Tuning a minibinder against a thioredoxin domain-containing protein

The target is a thioredoxin domain-containing protein from Eubacteriales: MERLIGKQAPYFSMEALSADGEHFVRVALPDYAGKWLVLFFYPMDFTFVCPTELTAFSEHRETFRAAGAELLSVSTDSVYTHQAWQRNGLGGLGYPMAADQTLRVCADYGVLLEEEGVALRGLFLIDPEQKVRYSVIHDNNIGRNPEEVLRVLAALKTGGLCAAGWKAGEENLRPDISEREAPVLAGTAPVRIYTMPGCSYCRSVKEFLRQGGISYEEINLAEDKAGQAFMESRGYTGLPVTVIGAEEIVGYNMPRIKAALGLSGANEVK

The starting design is an 80-residue minibinder: SKKKEKELKEQEEELELVAAAILESLSRMKPIARKNQIKRYKGGRLDIILKSFKPEESEKLKKVIEDTKKKLEEMEKELQ

The predicted pose of the binder on its target:
């Protein structure tokens, strides 16, 4: 089972019923370069669940477009069947309906139900550099939710870390430190921190100390021979090393650092 | 009206095109997929699709449906 996430989207070139429902055009992956693409597959024209999905995505069409995303649907039916369906019950969609009559595109995206000759309900978000960033495949009895796709698209566009259940407008996670502010501690024990350039954990500990108003001496191991000797003498290979009084704390161990500063039992963070 | 008559003619042409597209699509499928799709078409899917062009039955519709079913049966026999 080859993973598509993080890879170049498989190439496609298909005949399609145009967005206005009146012309047959060719759609190909390069046509979408520089835009997000919501590429979604459905089993068959003239069915029950499929039209509810197609119309639901159509109803959200302007929201997707405002977010910089184009919609493209795919089934194994011909463009003639697509057009007939729009004219006889489905209605206009405002985005293309592609025809994967050779079944190749469905197979390349891992949504071909070979024994049935139809697509599963697979959906893929393809970014402007044409990499696959999201995929979902539903059981054929269960329609997909455009609002969830919009939520994931919004999250991907932030470029950051989005918590479980994230909604558009919420803050992203901060990767470096506790979300809680530590109490300001009157400095009775000296604090030293051994660091290297490019050490993200080192930055996180320094930011915690700085936000807490805790004075510290930084020993940059790229420049400090005595610091290097200290590390060697202790056999320390992890960074940072935070020294608080007699405590020498290797790595990003915030519970031990807080305990050494007298902050044990510190509060929950929202 | 003249516009209505033109639309009806176009719908009859579409009926034949859709029926032909169904048969062509089946001919391109692997045997197992073709067999399963033929079963679906014969089991009611063909009627649903083709009757969508004319809510009321017509001789043209009946003939296209019958001819298409005959071709589906021929394809099914070739798979056995």
């Amino acid at each position: 089972m080859e993973r598509l996430i993080g890879k170049q989207a498989p190439y496609f070139s298909m005949e399609a019923l145009s967005a206005d429902g009146e012309h047959f055009v060719r759609v190909a992956l390069p046509d979408y370069a520089g835009k997000w693409l919501v590429l979604f597959f459905y089993p068959m024209d003239f069915t029950f669940v499929c039209p509810t999905e197609l119309t639901a995505f159509s109803e959200h069409r302007e929201t997707f477009r405002a977010a910089g995303a184009e919609l493209l649907s795919v089934s194994t039916d011909s463009v003639y069947t697509h057009q007939a369906w729009q004219r006889n019950g489905l209605g206009g969609l405002g985005y293309p309906m592609a025809a994967d009559q050779t079944l190749r595109v469905c197979a390349d995206y891992g949504v071909l139900l070979e024994e049935e000759g139809v697509a599963l309900r697979g959906l893929f978000l393809i970014d402007p550099e044409q990499k696959v960033r999201y995929s979902v495949i539903h059981d054929n009895n269960i329609g997909r939710n455009p609002e969830e796709v919009l939520r994931v698209l919004a999250a991907l566009k932030t470029g950051g870390l989005c918590a479980a259940g994230w909604k558009a407008g919420e803050e992203n996670l901060r990767p470096d430190i506790s979300e809680r502010e530590a109490p300001v501690l009157a400095g009775t024990a000296p604090v030293r921190i051994y660091t290297m350039p490019g050490c993200s954990y080192c930055r996180s500990v320094k930011e915690f100390l700085r936000q807490g108003g805790i004075s510290y001496e930084e020993i940059n191991l790229a420049e400090d021979k005595a610091g290097q000797a200290f590390m060697e003498s202790r056999g320390y290979t992890g960074l940072p090393v935070t020294v608080i009084g007699a405590e020498e704390i290797v790595g990003y161990n915030m519970p031990r650092i807080k305990a050494a500063l007298g902050l044990s039992g510190a509060n929950e963070v929202k | 009206s003249k516009k209505k008559e033109k639309e009806l003619k176009e719908q009859e042409e579409e009926l034949e095109l859709v029926a032909a597209a169904i048969l062509e699509s089946l001919s391109r499928m692997k045997p197992i997929a073709r067999k399963n799709q033929i079963k679906r078409y014969k089991g009611g899917r063909l009627d649903i699709i083709l009757k969508s062009f004319k809510p009321e039955e017509s001789e043209k519709l009946k003939k296209v449906i019958e001819d298409t079913k005959k071709k589906l049966e021929e394809m099914e026999k070739e798979l056995q």

The site combines a target helix carrying Y80, A84 and R87 with several loops, which offer hydrophobic side chains at M44 and F46 and an acidic stretch from E114 to E116. The binder's first helix lies against the target helix, its second meets the acidic stretch, and its third covers the loop bearing F46. All structures and binding effects described here are computed, and none is measured in a lab.

What happens with L17Y in the binder's first helix and I49N in its third?

Prediction: This mutant is predicted to bind much more weakly than the start. Originally, binder L17 rests against target Y80 and binder I49 against target F46, while the mutant has no reliable docked position. Tyrosine may crowd the first contact, and polar asparagine may suit the second poorly, but their effects cannot be separated.

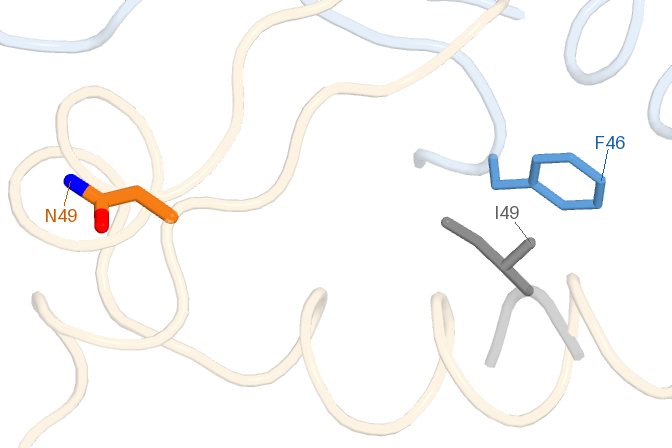
I49N near target F46, with the mutant laid onto the earlier pose; the old side chain is gray, the new one orange and the target's residues blue. Here and below, any dashes link polar atoms that lie close in one sampled model; the description keeps to bonds found in a majority of the models.

How does F53D, in the loop after the binder's third helix, compare with the start?

Prediction: It scores far below the start. The phenylalanine sits against target A84 and N88, and with aspartate there the binder cannot be placed with confidence. A short, charged side chain probably cannot fill the space the ring leaves, and would be costly to bury.

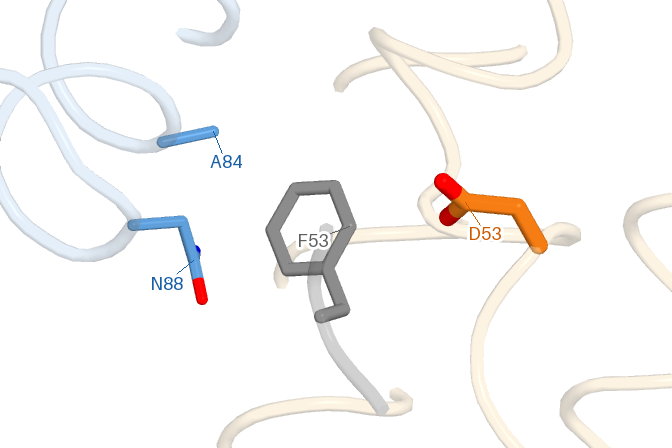
F53D beside target A84 and N88, with the mutant laid onto the earlier pose.

What about I32R in the binder's second helix, together with I48P in its third?

Prediction: Predicted binding is weaker than for the start. Binder I32 touches target E115, whereas the arginine finds no steady partner, and position 48 only grazes target F46 either way. The pose shifts, and despite some new contacts, binder N36 loses its hydrogen bond to the target E115 backbone and binder R40 its salt bridge to target E116. Proline tends to disrupt helices, though either mutation could be responsible.

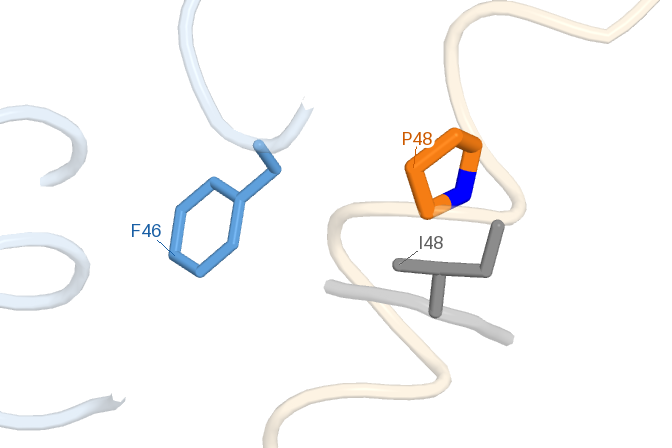
I48P near target F46.

Does I49W, in the binder's third helix, make a difference?

Prediction: Predicted binding is about the same, so the start remains the running best. The binder adopts a different pose, with tryptophan against target M44 where isoleucine had met target F46. The large ring seems to trade one hydrophobic partner for another, a reminder that similar outcomes can hide different interfaces.

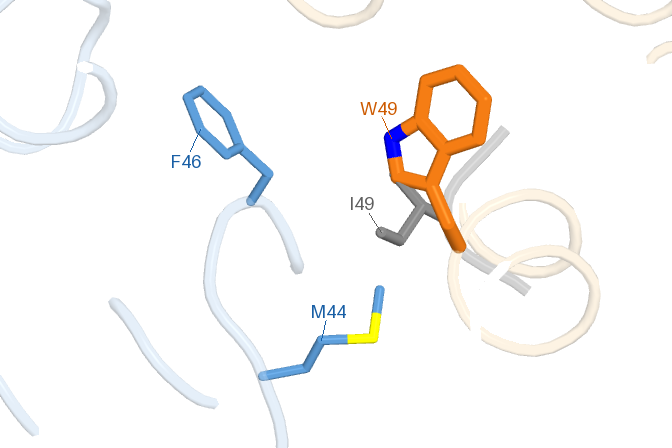
I49W with target M44 and F46, with the old binder laid onto the new pose.

What does E14M do in the binder's first helix?

Prediction: The mutant is predicted to bind much more tightly and becomes the running best. Glutamate forms a salt bridge with target R87, while methionine lies against both R87 and A84, and binder V18 now reaches target Y80. An exposed salt bridge competes with water, so covering the alanine and the arginine's hydrocarbon stem is plausibly worth more than pairing the charge.

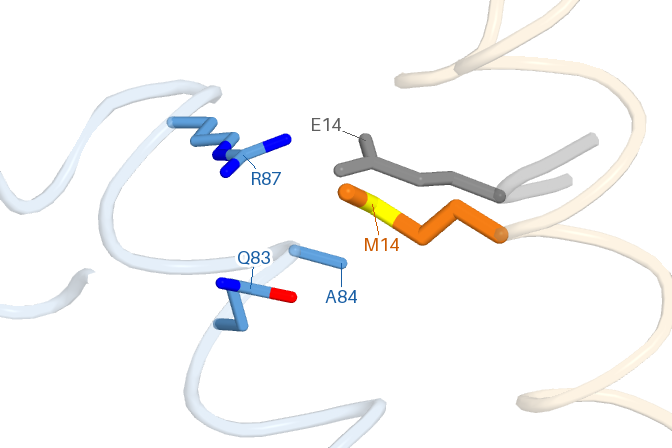
E14M among target Q83, A84 and R87.

With E14M carried forward, how do A21L in the binder's first helix and I49M in its third fare?

Prediction: The pair scores far below the running best. Binder A21 only brushes target S78, Y80 and Q101. In a shifted pose, leucine meets target F46 and N88 instead, and binder position 49 moves from target F46 to M44. Binder V18 and R40 also lose contacts. Leucine may be too large for alanine's place, but its effect is not isolated.

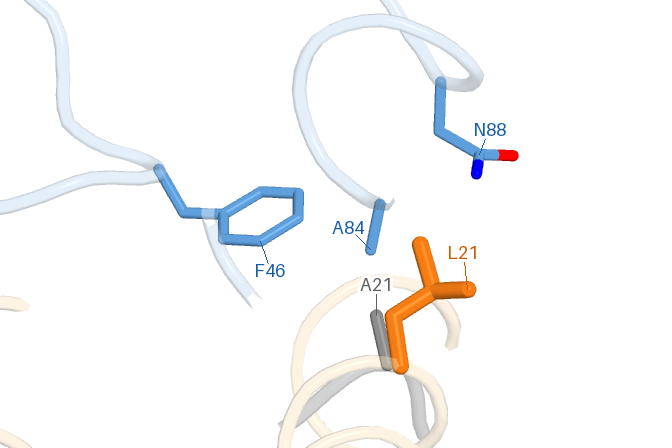
A21L with target F46, A84 and N88, with the old binder laid onto the new pose.

And A21R alone, at the same binder position?

Prediction: This is a much poorer predicted binder than the running best. Arginine presses against target S78, Y80 and Q101, which alanine hardly reaches, and adds a hydrogen bond to Q101 and a salt bridge to target E15. Those gains do not explain the result. Fitting a long, charged side chain into a tight space may cost more than its contacts return.

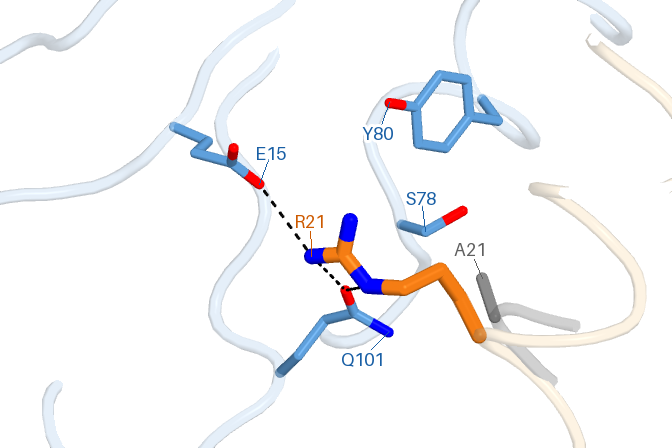
A21R among target E15, S78, Y80 and Q101.

What follows from I32Q in the binder's second helix?

Prediction: The mutant scores about level with the running best and is not kept. Glutamine leans on target E115 just as isoleucine does, which suggests that this contact does not need a strictly hydrophobic residue.

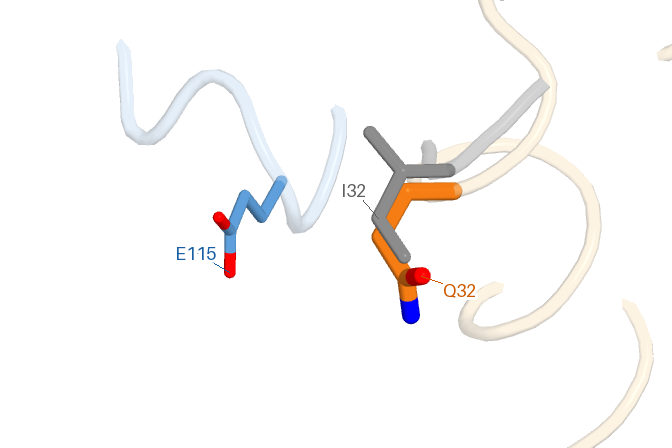
I32Q beside target E115.

How about N36R and R40M, both in the binder's second helix?

Prediction: Predicted binding is much weaker than for the running best. Binder position 36 still touches target E116 but loses its hydrogen bond to the E115 backbone. At binder position 40, methionine keeps the contact with target M44 but gives up arginine's salt bridge and backbone hydrogen bond to E116. The acidic loop appears to need well-placed polar partners, and moving the positive charge a helical turn away does not recreate them.

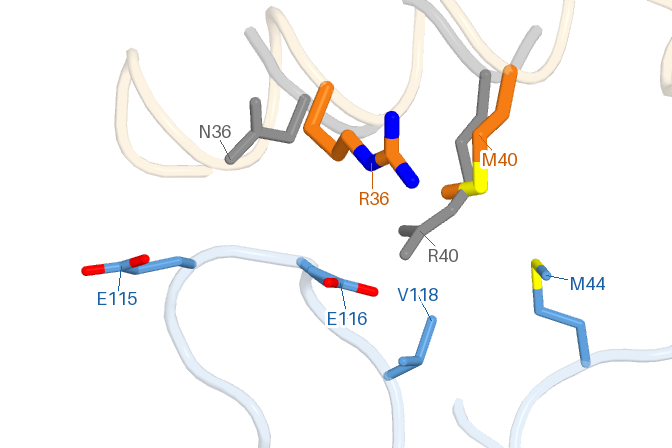
R40M and N36R with target M44, E115, E116 and V118.

What is the effect of S52N in the binder's third helix?

Prediction: It is predicted to bind more weakly than the running best. Serine contacts target N88, and asparagine touches target F46 as well, so the contacts offer no clear cause. The larger polar group may simply fit less comfortably beside the ring.

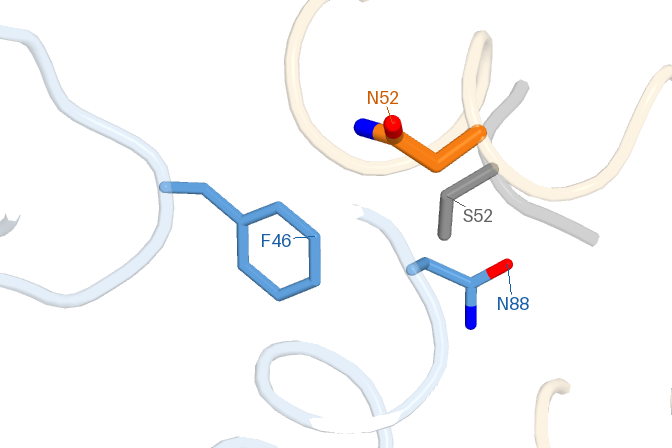
S52N beside target F46 and N88.

Where does A21S, in the binder's first helix, land?

Prediction: It scores above the running best and takes its place. Where alanine makes only glancing contact, serine forms a hydrogen bond with target S78, and binder S25 gains one with target Q101. A hydroxyl adds little bulk, which probably lets it use this polar patch without crowding it.

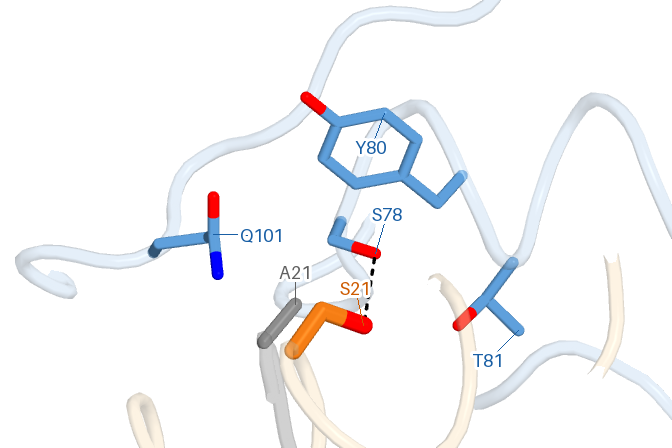
A21S among target S78, Y80, T81 and Q101.

On top of E14M and A21S, what does Q11D do in the binder's first helix?

Prediction: Predicted binding is essentially unchanged, and the running best keeps Q11. Glutamine's hydrogen bond to target N88 disappears with the shorter aspartate, while binder M14 picks up a contact with target Q83. Either the bond contributes little or the new contact offsets its loss.

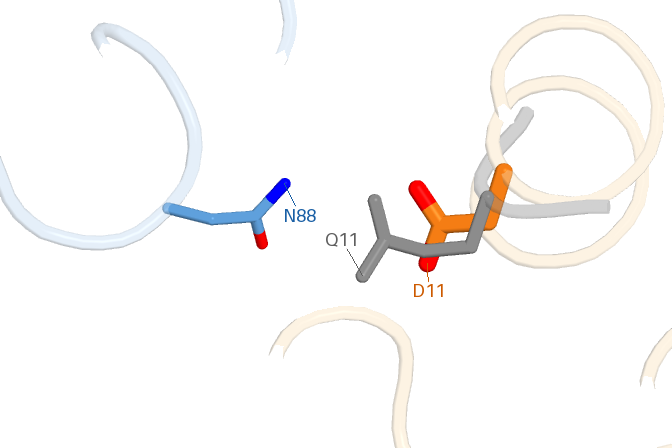
Q11D near target N88.

How does the binder respond to A33K in its second helix?

Prediction: The mutant is a far poorer predicted binder than the running best. Alanine sits just at the edge of target residues E114 to G117, whereas lysine skims target T102 and L103. Binder I32 and N36 lose their hold on target E115, and binder R40 leaves target M44. The small alanine likely allows this helix to approach the loop closely.

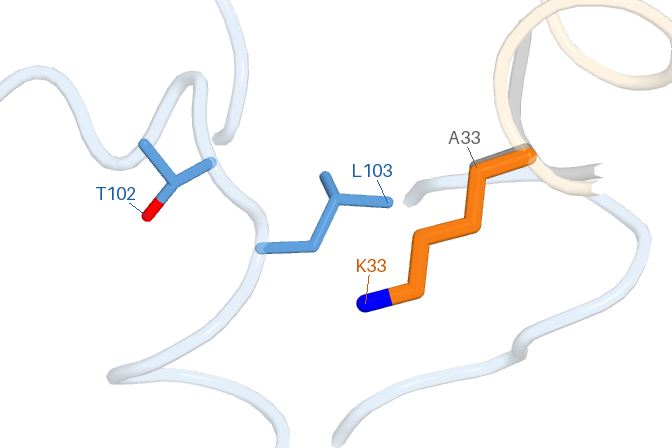
A33K near target T102 and L103, with the old binder laid onto the new pose.

What happens with E12V and L26I, both in the binder's first helix?

Prediction: Predicted binding is stronger, and both mutations join the running best. Neither position has a steady target contact before or after. Elsewhere, binder V18 moves from target Y80 to T81, and binder M29 and Y41 gain contacts with target G117 and M44, respectively. Binder Q37 loses its hydrogen bond to the target E116 backbone, and binder R45 its salt bridge to target D77. The effect seems indirect, perhaps through how the helices settle, and neither mutation can take sole credit.

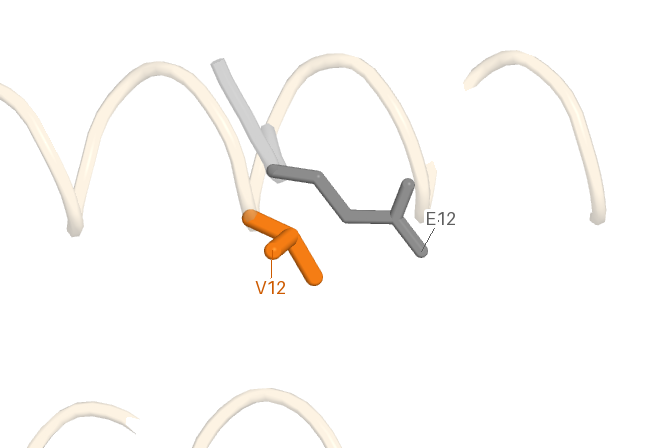
E12V, with no target residue close enough to be drawn.

What comes of S21I in the binder's first helix with Q37Y in its second?

Prediction: The combination is predicted to bind much more weakly than the running best. The pose is different, and binder position 21 exchanges its hydrogen bond to target S78 for contacts with target F46, A84 and N88. Binder Q37 only skirts target E116 to V118, while tyrosine lies against target D77, S78 and Q101 and hydrogen-bonds to the T76 and S78 backbone. Bulk at position 21 is again a suspect, though the tyrosine may contribute.

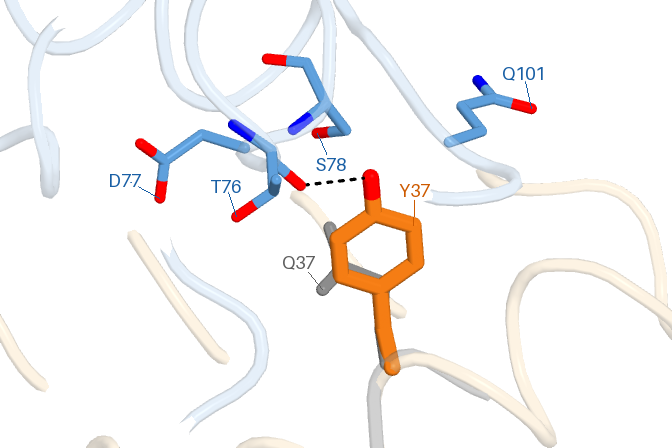
Q37Y with target T76, D77, S78 and Q101, with the old binder laid onto the new pose.

The best design overall carries E12V, E14M, A21S and L26I, and is predicted to bind much more tightly than the start, with a confidently modelled interface: SKKKEKELKEQVEMLELVAASILESISRMKPIARKNQIKRYKGGRLDIILKSFKPEESEKLKKVIEDTKKKLEEMEKELQ

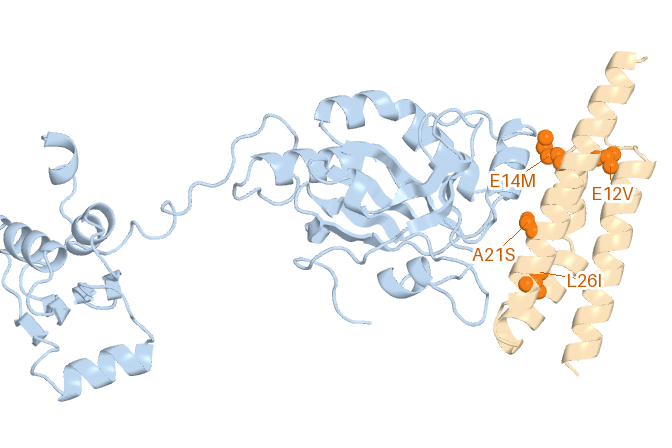
The final complex, with the target pale blue, the binder pale orange and the side chains that differ from the start as orange spheres.

Against this target, the predictions favor hydrophobic side chains along the target helix: binder M14 on A84 and R87, with binder L17 and V18 on Y80 and T81. Around target F46 they favor binder I49, a small S52 and an aromatic F53. Polar partners complete the modelled interface, with binder S21 bonding to target S78, binder N36 and R40 to the acidic loop, and binder R45 to the backbone of target D45 and F46.

The predictions disfavor bulky residues at binder positions 21 and 33, aspartate at 53, and replacing N36 and R40 together, while positions 11 and 32 tolerate some change. Extra contacts alone are an unreliable guide: where the binder comes close to this target, a small side chain is often the better predicted fit.